# Side-chain replacements in a nanobody against a cold shock domain protein

The target was a cold shock domain-containing protein from Rhodococcus rhodochrous.

Target sequence: MTSRGVVRFWRREDGWGAIDCVQTPGGCWVHFSEVEIDGFRALDPGQEVDFEWQKPTGRVEGFAFMATQVRPVRAEHDR

Starting nanobody, numbered sequentially along the chain: EVQLVESGGGLVQPGGSLRLSCAASGFTFSEHFMSWVRQAPGKGLEWVSYILSDGSYSNYADSVKGRFTISRDNSKNTLYLQMNSLRAEDTASYYCARSSVESGRFAVWGQGTLVTVSS

Modelled complex:
Amino acid sequence: MTSRGVVRFWRREDGWGAIDCVQTPGGCWVHFSEVEIDGFRALDPGQEVDFEWQKPTGRVEGFAFMATQVRPVRAEHDR
Amino acid sequence: EVQLVESGGGLVQPGGSLRLSCAASGFTFSEHFMSWVRQAPGKGLEWVSYILSDGSYSNYADSVKGRFTISRDNSKNTLYLQMNSLRAEDTASYYCARSSVESGRFAVWGQGTLVTVSS
Repeated sequence: MTSRGVVRFWRREDGWGAIDCVQTPGGCWVHFSEVEIDGFRALDPGQEVDFEWQKPTGRVEGFAFMATQVRPVRAEHDR
Repeated sequence: EVQLVESGGGLVQPGGSLRLSCAASGFTFSEHFMSWVRQAPGKGLEWVSYILSDGSYSNYADSVKGRFTISRDNSKNTLYLQMNSLRAEDTASYYCARSSVESGRFAVWGQGTLVTVSS
């Protein structure tokens, strides 16, 4: 499922964080290897992203959802 | 007491294979995603792979993709790394790790197992 969300937090030392999205109550866990950025793969709190998500059988760090194919949204004036 | 104990390292020729194991105890293994990381002599830590708590999804560093396979057996509290087509640049100490959200910044690490790829 492709959705738009906002980064809740990012743990730079551990390389993972969480994304908030209305379609994934409680948030999505995201590992840095799933972030589609050239160069250093990290996100910042408050950053808008487009992403796919899935609901694994168990929880990941307390999250019911996980994100993949995470792409930063470019900043634009008319959005 | 939380413990992670790696084993299966050794000396292997280029192109060879090894299977690493990580025995976990002191926590509910099936509730945590697990990672392999490695450290080459004199270098920093390099993430290798992770696998979700139920084993349903895993991912790899580009440098090992297609050659290494992470897996887990939750009934045995054990994490595995199958390493095929080994190269000299894979020489490193390999650590299994559990990232912890509850205690902030600290990850739980094993003692490591040394893999030397040399002719």

All structures and binding effects here were computed, and none was tested experimentally.

## CDR1, CDR2 and the flanks of CDR3

The first candidate was F33→Y/N59→P/S99→L. In CDR1, F33 rested against target W29 and V60; in CDR2, N59 hydrogen-bonded to target S33 and E34; and in CDR3, S99 grazed target E61. The bottom line was far poorer predicted binding. No reliable complex emerged, so there were no new contacts to inspect. Proline cannot reproduce asparagine's side-chain hydrogen bonds, which made it a reasonable suspect among the three.

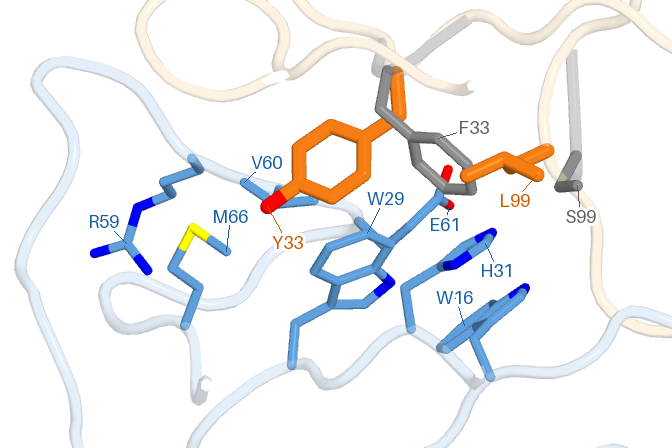
F33→Y and S99→L laid onto the earlier pose, with old side chains in gray, new ones in orange, and target residues including W29, V60 and E61 in blue. The close-ups each come from a single predicted structure, whose polar contacts are dashed; some don't hold up in repeat predictions, and the text doesn't count them.

Y50→N/D54→N changed two CDR2 residues. Y50 lay against target W29 and H31 and hydrogen-bonded to E34, while D54 bonded to the backbone and side chain of target T57. The computed effect, judged against the starting design, was a large reduction in binding. The variant could not be placed with confidence. Losing the aromatic ring, the carboxylate or both may have been responsible.

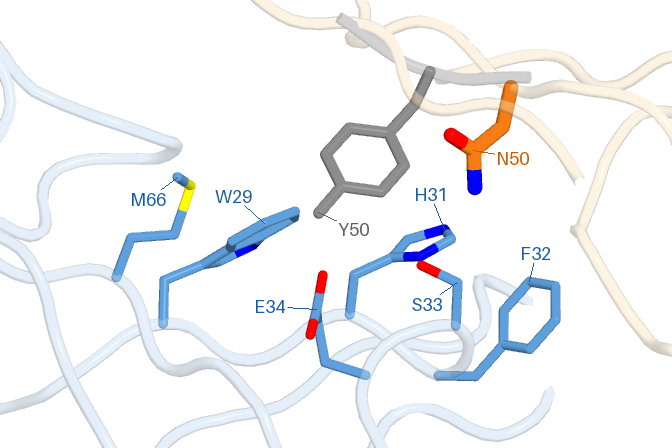
Y50→N beside target W29, H31 and E34.

S56→F/V101→M replaced a CDR2 serine with no consistent partner and a CDR3 valine that brushed target E61. This variant was predicted to perform on par with the starting design. F56 reached target P56, M101 skimmed target R11, and binder S99 gained a hydrogen bond to target E61. These apparently peripheral contacts added little, and neither replacement was kept.

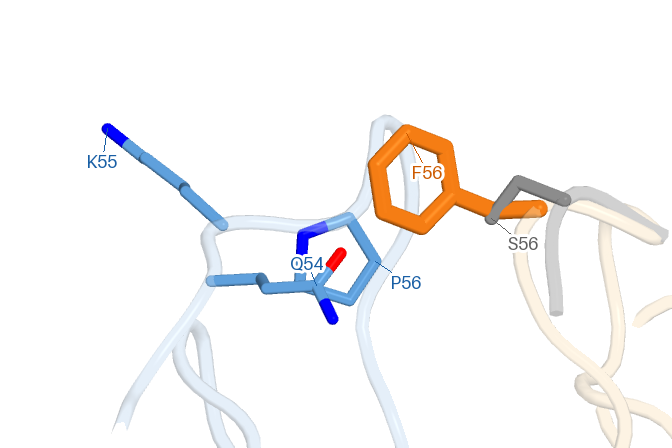
S56→F beside target Q54, K55 and P56.

In S56→Y/S99→L/G104→H, all three original residues were lightly engaged at most: S56 had no regular contact, S99 grazed target E61, and G104 grazed target R11 and D14. The combination was a predicted loss for binding. It gave no dependable pose, so crowding by the larger side chains, or loss of glycine's flexibility, remained guesses.

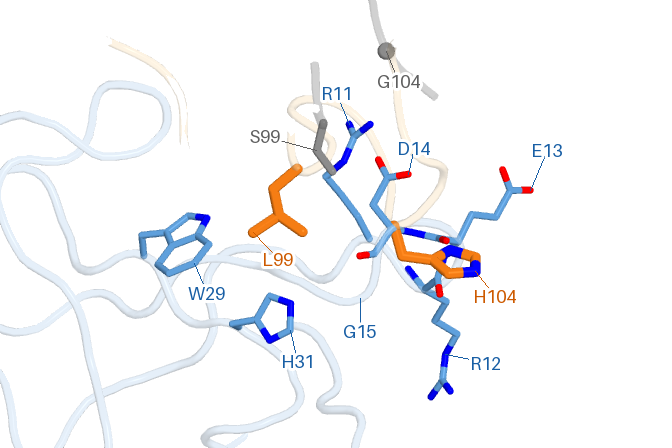
G104→H and S99→L laid onto the earlier pose, near target R11, D14, W29 and H31.

F33→V shrank the side chain that lay on target W29 and V60. Under this replacement, modeled binding was essentially unaffected. Valine met the same target residues, suggesting that a nonpolar side chain could do this job without an aromatic ring. F33 was retained.

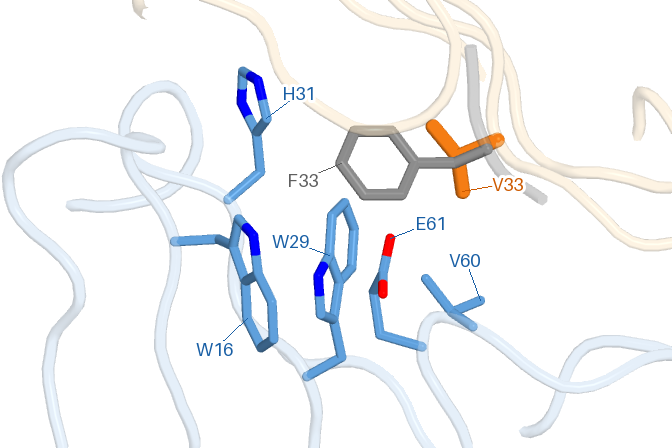
F33→V beside target W29 and V60.

F33→M/Y57→L altered that same contact along with CDR2's Y57, which hydrogen-bonded to target E34 and leaned on E34, M66 and T68. The resulting interface was expected to be worse than the starting one, and its geometry was uncertain. Leucine offers a carboxylate no hydrogen bond, a possible cause, although the flexible methionine could also have contributed.

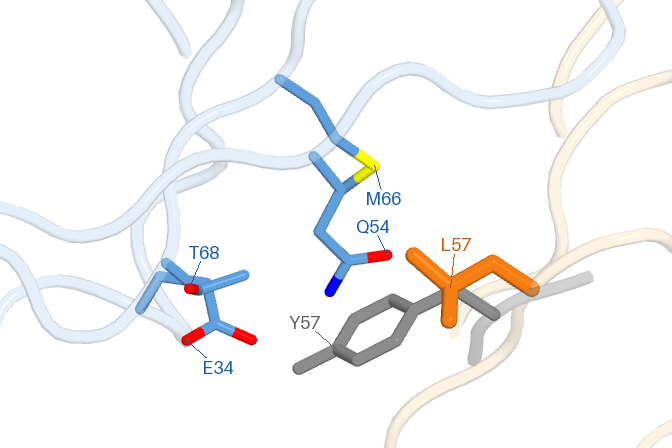
Y57→L beside target E34, M66 and T68.

F33→Y/Y57→D again changed the binder rings facing target W29 and V60 on one side and E34, M66 and T68 on the other. The prediction came down to poorer binding, with no trustworthy pose. Aspartate would bring a negative charge close to target E34, so repulsion was plausible, but the added hydroxyl at binder position 33 was never tested alone.

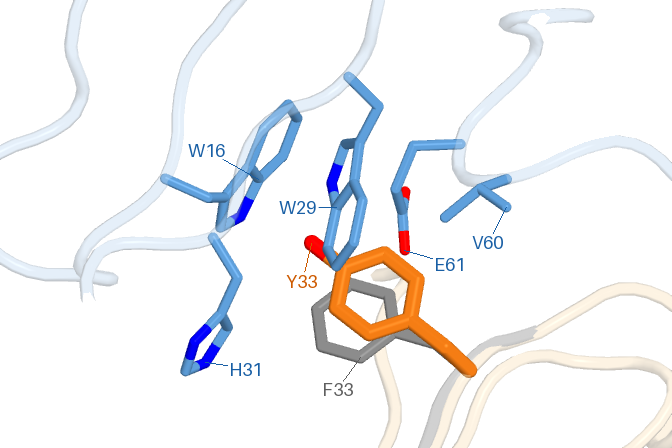
F33→Y laid onto the earlier pose, near target W29, V60 and E61.

N59→S/S99→I shortened the residue that hydrogen-bonded to target S33 and E34 and enlarged the one just touching target E61. Relative to the starting design, the effect was a reduction in predicted binding. The binder's placement was again unresolved. Serine may have been too short to replace the amide, or isoleucine too bulky for the base of CDR3.

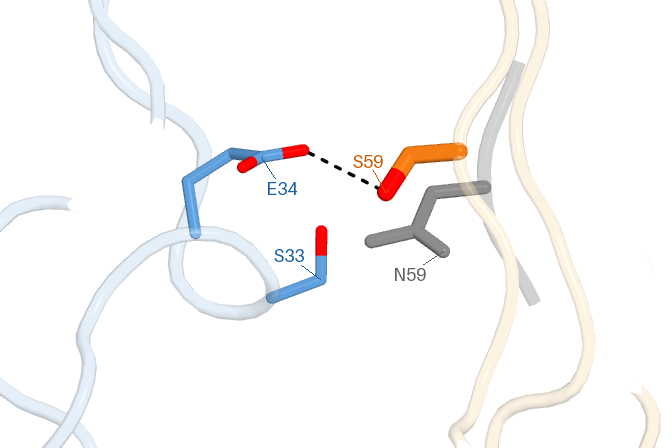
N59→S beside target S33 and E34.

## The middle of CDR3

E102→Q removed the charge from a CDR3 residue that had no lasting contact with the target. The variant was predicted to perform far better than the starting design and became the best design so far. Q102 settled against target F32, F40 and R41 and hydrogen-bonded to the R41 backbone. Glutamate and glutamine are nearly the same size, so the likely explanation was chemical. A neutral amide costs less to bury beside aromatic rings than a carboxylate does, and it can donate hydrogen bonds as well as accept them.

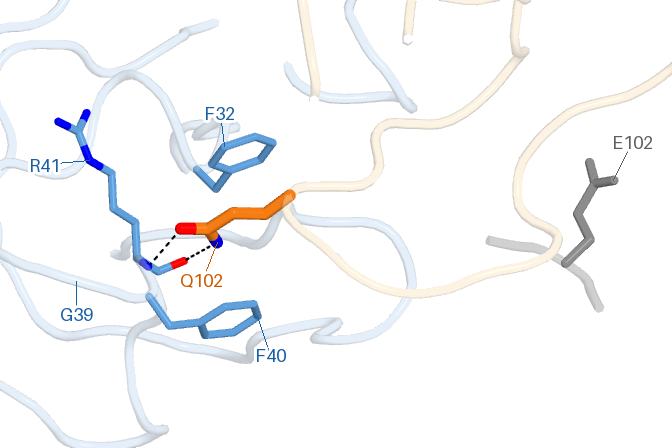
E102→Q near target F32, F40 and R41, with the old binder laid onto the new pose.

With Q102 in place, S103→G removed a neighboring side chain that only brushed target F40. The replacement was computed to be binding-neutral and was not adopted on its own. Glycine brushed the same residue, suggesting that the serine hydroxyl had contributed little.

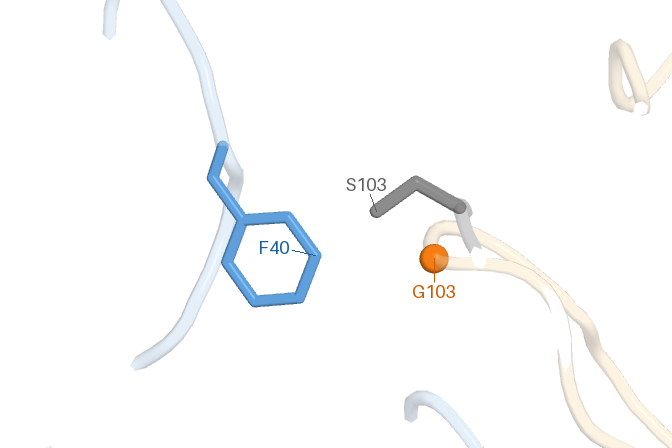
S103→G beside target F40.

## CDR2 around target E34

Next came S53→G/Y57→R/S103→G. The serines made glancing contact with target R59 and F40, respectively, while Y57 hydrogen-bonded to target E34 and lay across M66 and T68. The net result was improved predicted binding, and all three replacements joined Q102 in the best design so far.

R57 formed a salt bridge with target E34 while still covering M66 and T68. G53 had no stable contact, and G103 grazed target E13. Binder S56 also gained a hydrogen bond to target Q54, and binder N59 packed against target S33. Arginine's long stem and positive tip seemed well suited to this partly nonpolar, partly acidic patch, though its contribution could not be separated from that of S53→G.

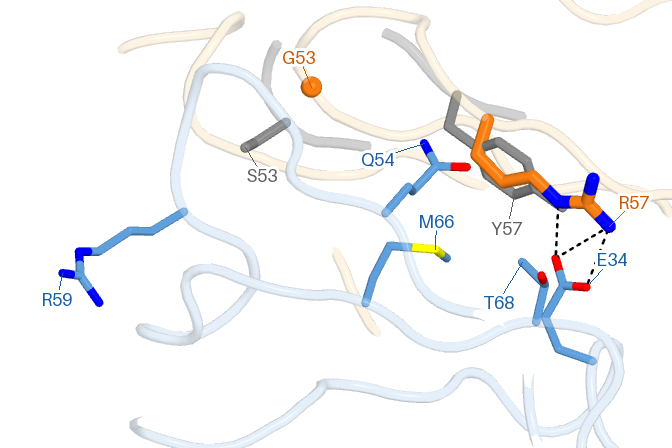
Y57→R and S53→G near target E34, R59, M66 and T68.

R57→P/R105→Q replaced two binder arginines, one salt-bridged to target E34 and the other, in CDR3, to target E13 and D14. Compared with the best design so far, the modeled interface was far worse. P57 touched only target M66, Q105 had no steady partner, and binder Y50 and S56 lost their hydrogen bonds. Renewed contact between binder Q102 and target R41 did not compensate. Lost charge pairing was the likely cause, perhaps compounded by proline's backbone constraint.

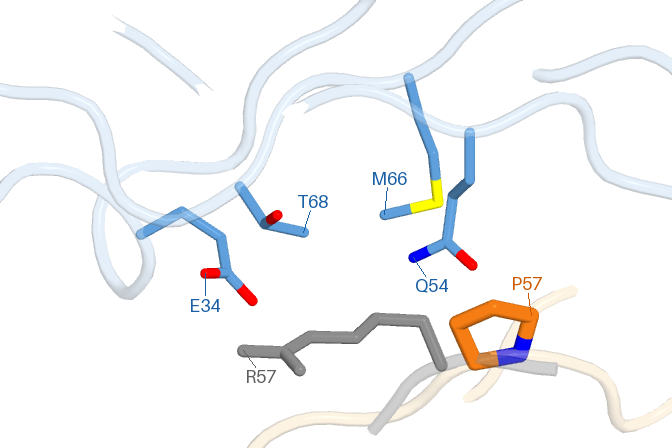
R57→P beside target E34, M66 and T68.

Y50→F/S56→F removed the hydroxyls from residues that hydrogen-bonded to target E34 and Q54, respectively. The upshot was poorer computed binding. F50 stayed on target W29 and H31 without the E34 bond, and F56 spread over target Q54, K55 and P56, while binder L52 and N59 lost packing contacts. Since F56 had been tolerated in an earlier combination, the missing Y50 hydroxyl was the stronger suspect.

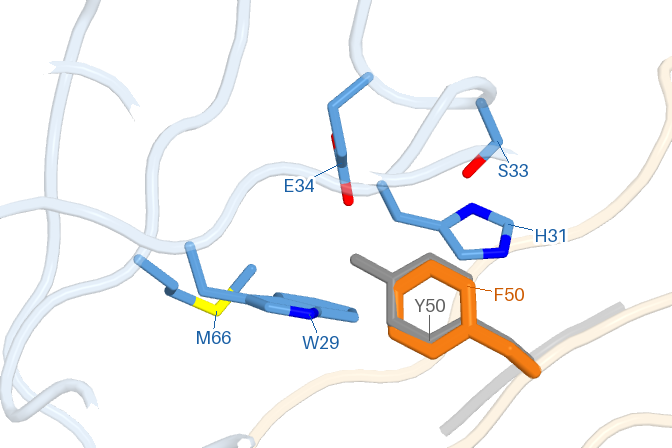
Y50→F beside target W29, H31 and E34.

## Contacts across the three loops

E31→D/S99→G shortened a CDR1 residue that skimmed target R59 and a CDR3 residue that by then had no regular contact. Judged against the best design so far, the predicted effect was an improvement, and both replacements were carried forward. D31 still only skimmed target R59, and G99 had no consistent partner, so their own contacts did not explain the gain. Binder Q102 recovered its hydrogen bond to the target R41 backbone, possibly because a more flexible CDR3 seated differently.

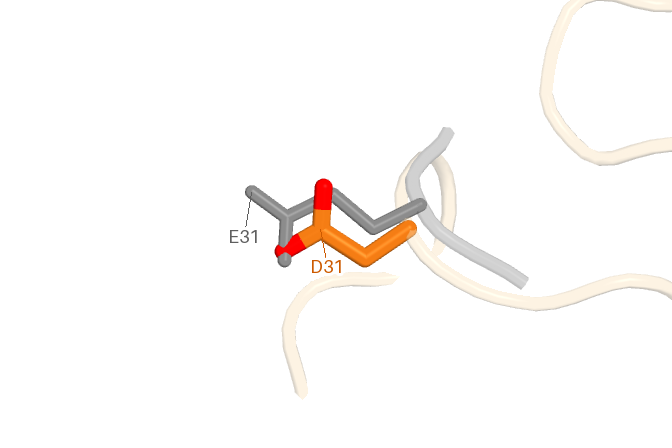
E31→D, with no target residue close enough to be drawn.

Y50→K/D54→E/G104→A changed the tyrosine engaging target W29, H31 and E34, the aspartate bonded to target T57, and a glycine grazing target E13. This candidate was predicted to perform far worse than the best design so far. K50 still lay along target W29 and H31 but hydrogen-bonded to S33 instead of E34. E54 held the side chain of target T57 but lost its backbone, and A104 made no lasting contact. Binder F33 shifted its contacts, and binder L52 came away from target W29 and P56, suggesting a broader disturbance of the fit.

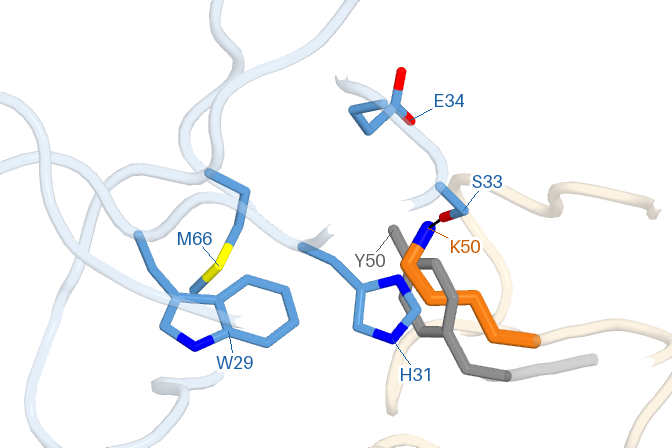
Y50→K beside target W29, H31, S33 and E34.

S56→G/S100→N/G103→R followed. S56 lightly touched target Q54 and P56, S100 hydrogen-bonded to target H31 and the D14 backbone, and G103 made a main-chain hydrogen bond with target E13. Together, the replacements were a loss for modeled binding. Yet those bonds survived, N100 added packing on target H31, R103 reached target F40, and G56 still grazed target Q54. The contacts offered no clear explanation.

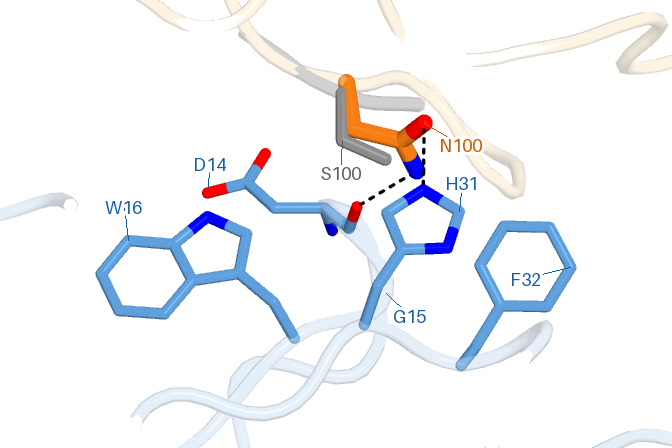
S100→N beside target D14, H31 and F32.

F33→I/G103→T replaced the ring then resting on target W29 and E61 and the glycine bonded to the target E13 backbone. With this pair, predicted binding was about the same, and neither was kept. I33 met target W29 and V60, as valine had. T103 preserved the backbone bond and reached target F40, while binder V101 gained a main-chain bond with target D14. Both replaced positions appeared to tolerate a modest branched side chain.

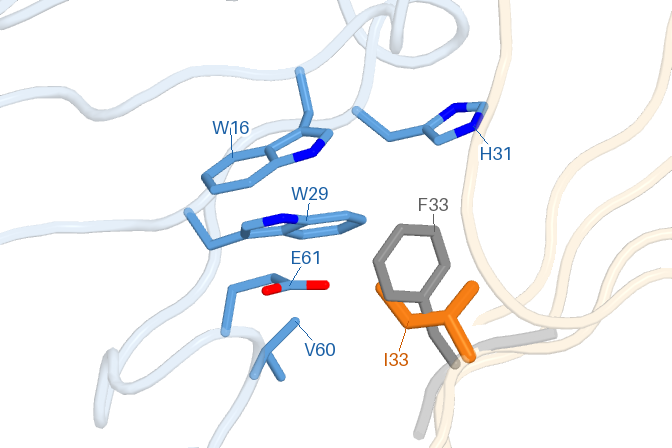
F33→I beside target W29, V60 and E61.

D54→R/N59→H/S100→N changed the binder's hydrogen-bonding partners for target T57, for S33 and E34, and for D14 and H31, respectively. The interface was expected to be far worse than that of the best design so far. R54 touched target T57 without hydrogen bonding, and H59 remained bonded to target S33 but not E34. N100 kept its bonds and pressed on target H31 and F32, while binder Q102 lost its main-chain bond with target E13. The added packing probably could not repay the lost polar contacts.

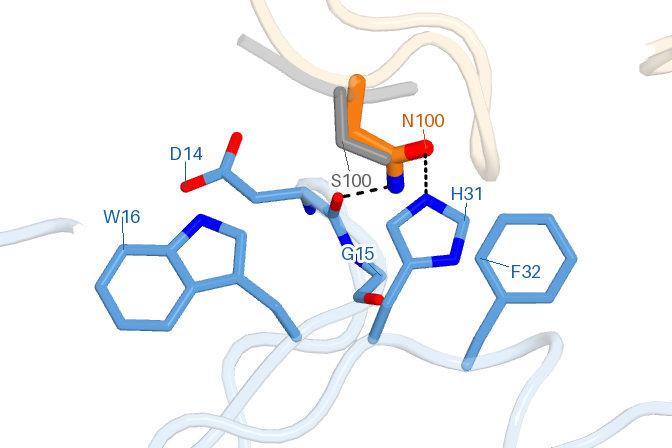
S100→N near target D14, G15, H31 and F32.

## The whole interface

The best design overall carried E31→D/S53→G/Y57→R/S99→G/E102→Q/S103→G. It had a confidently modeled interface and was predicted to bind far better than the starting nanobody.

Final sequence: EVQLVESGGGLVQPGGSLRLSCAASGFTFSDHFMSWVRQAPGKGLEWVSYILGDGSRSNYADSVKGRFTISRDNSKNTLYLQMNSLRAEDTASYYCARGSVQGGRFAVWGQGTLVTVSS

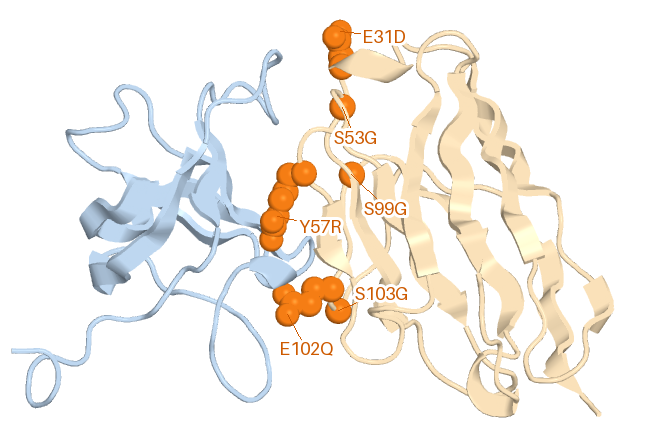
The final complex, with the target in pale blue, the binder in pale orange, and side chains that differ from the start as orange spheres.

The predictions most clearly favored a neutral amide over a carboxylate at binder position 102, against target F32 and F40 and the R41 backbone. This was the only gain traced to a single replacement. Nearby, binder S100 and the main chain of Q102 and G103 supplied hydrogen bonds to target E13, D14 and H31. Glycines at binder positions 53 and 99 accompanied gains, but only in combinations.

Around target E34, the predictions favored hydrogen-bond donors and positive charge: tyrosine at binder position 50, arginine at 57 and asparagine at 59. A short aspartate at binder position 54 suited target T57. Packing came from framework W47, on target H31, F32 and S33, and from binder L52, on target W29, P56, V60 and M66, though neither was varied. Binder position 33 accepted phenylalanine, valine or isoleucine against target W29.

The predictions disfavored candidates that replaced binder Y50, D54 or N59, put leucine, aspartate or proline at 57, removed the charge at 105, or enlarged 99, 100 or 104. All of those warnings came from combined replacements, so each is tentative for any one position. Overall, the models favored preserving well-matched polar contacts over adding bulk to touch more of the target.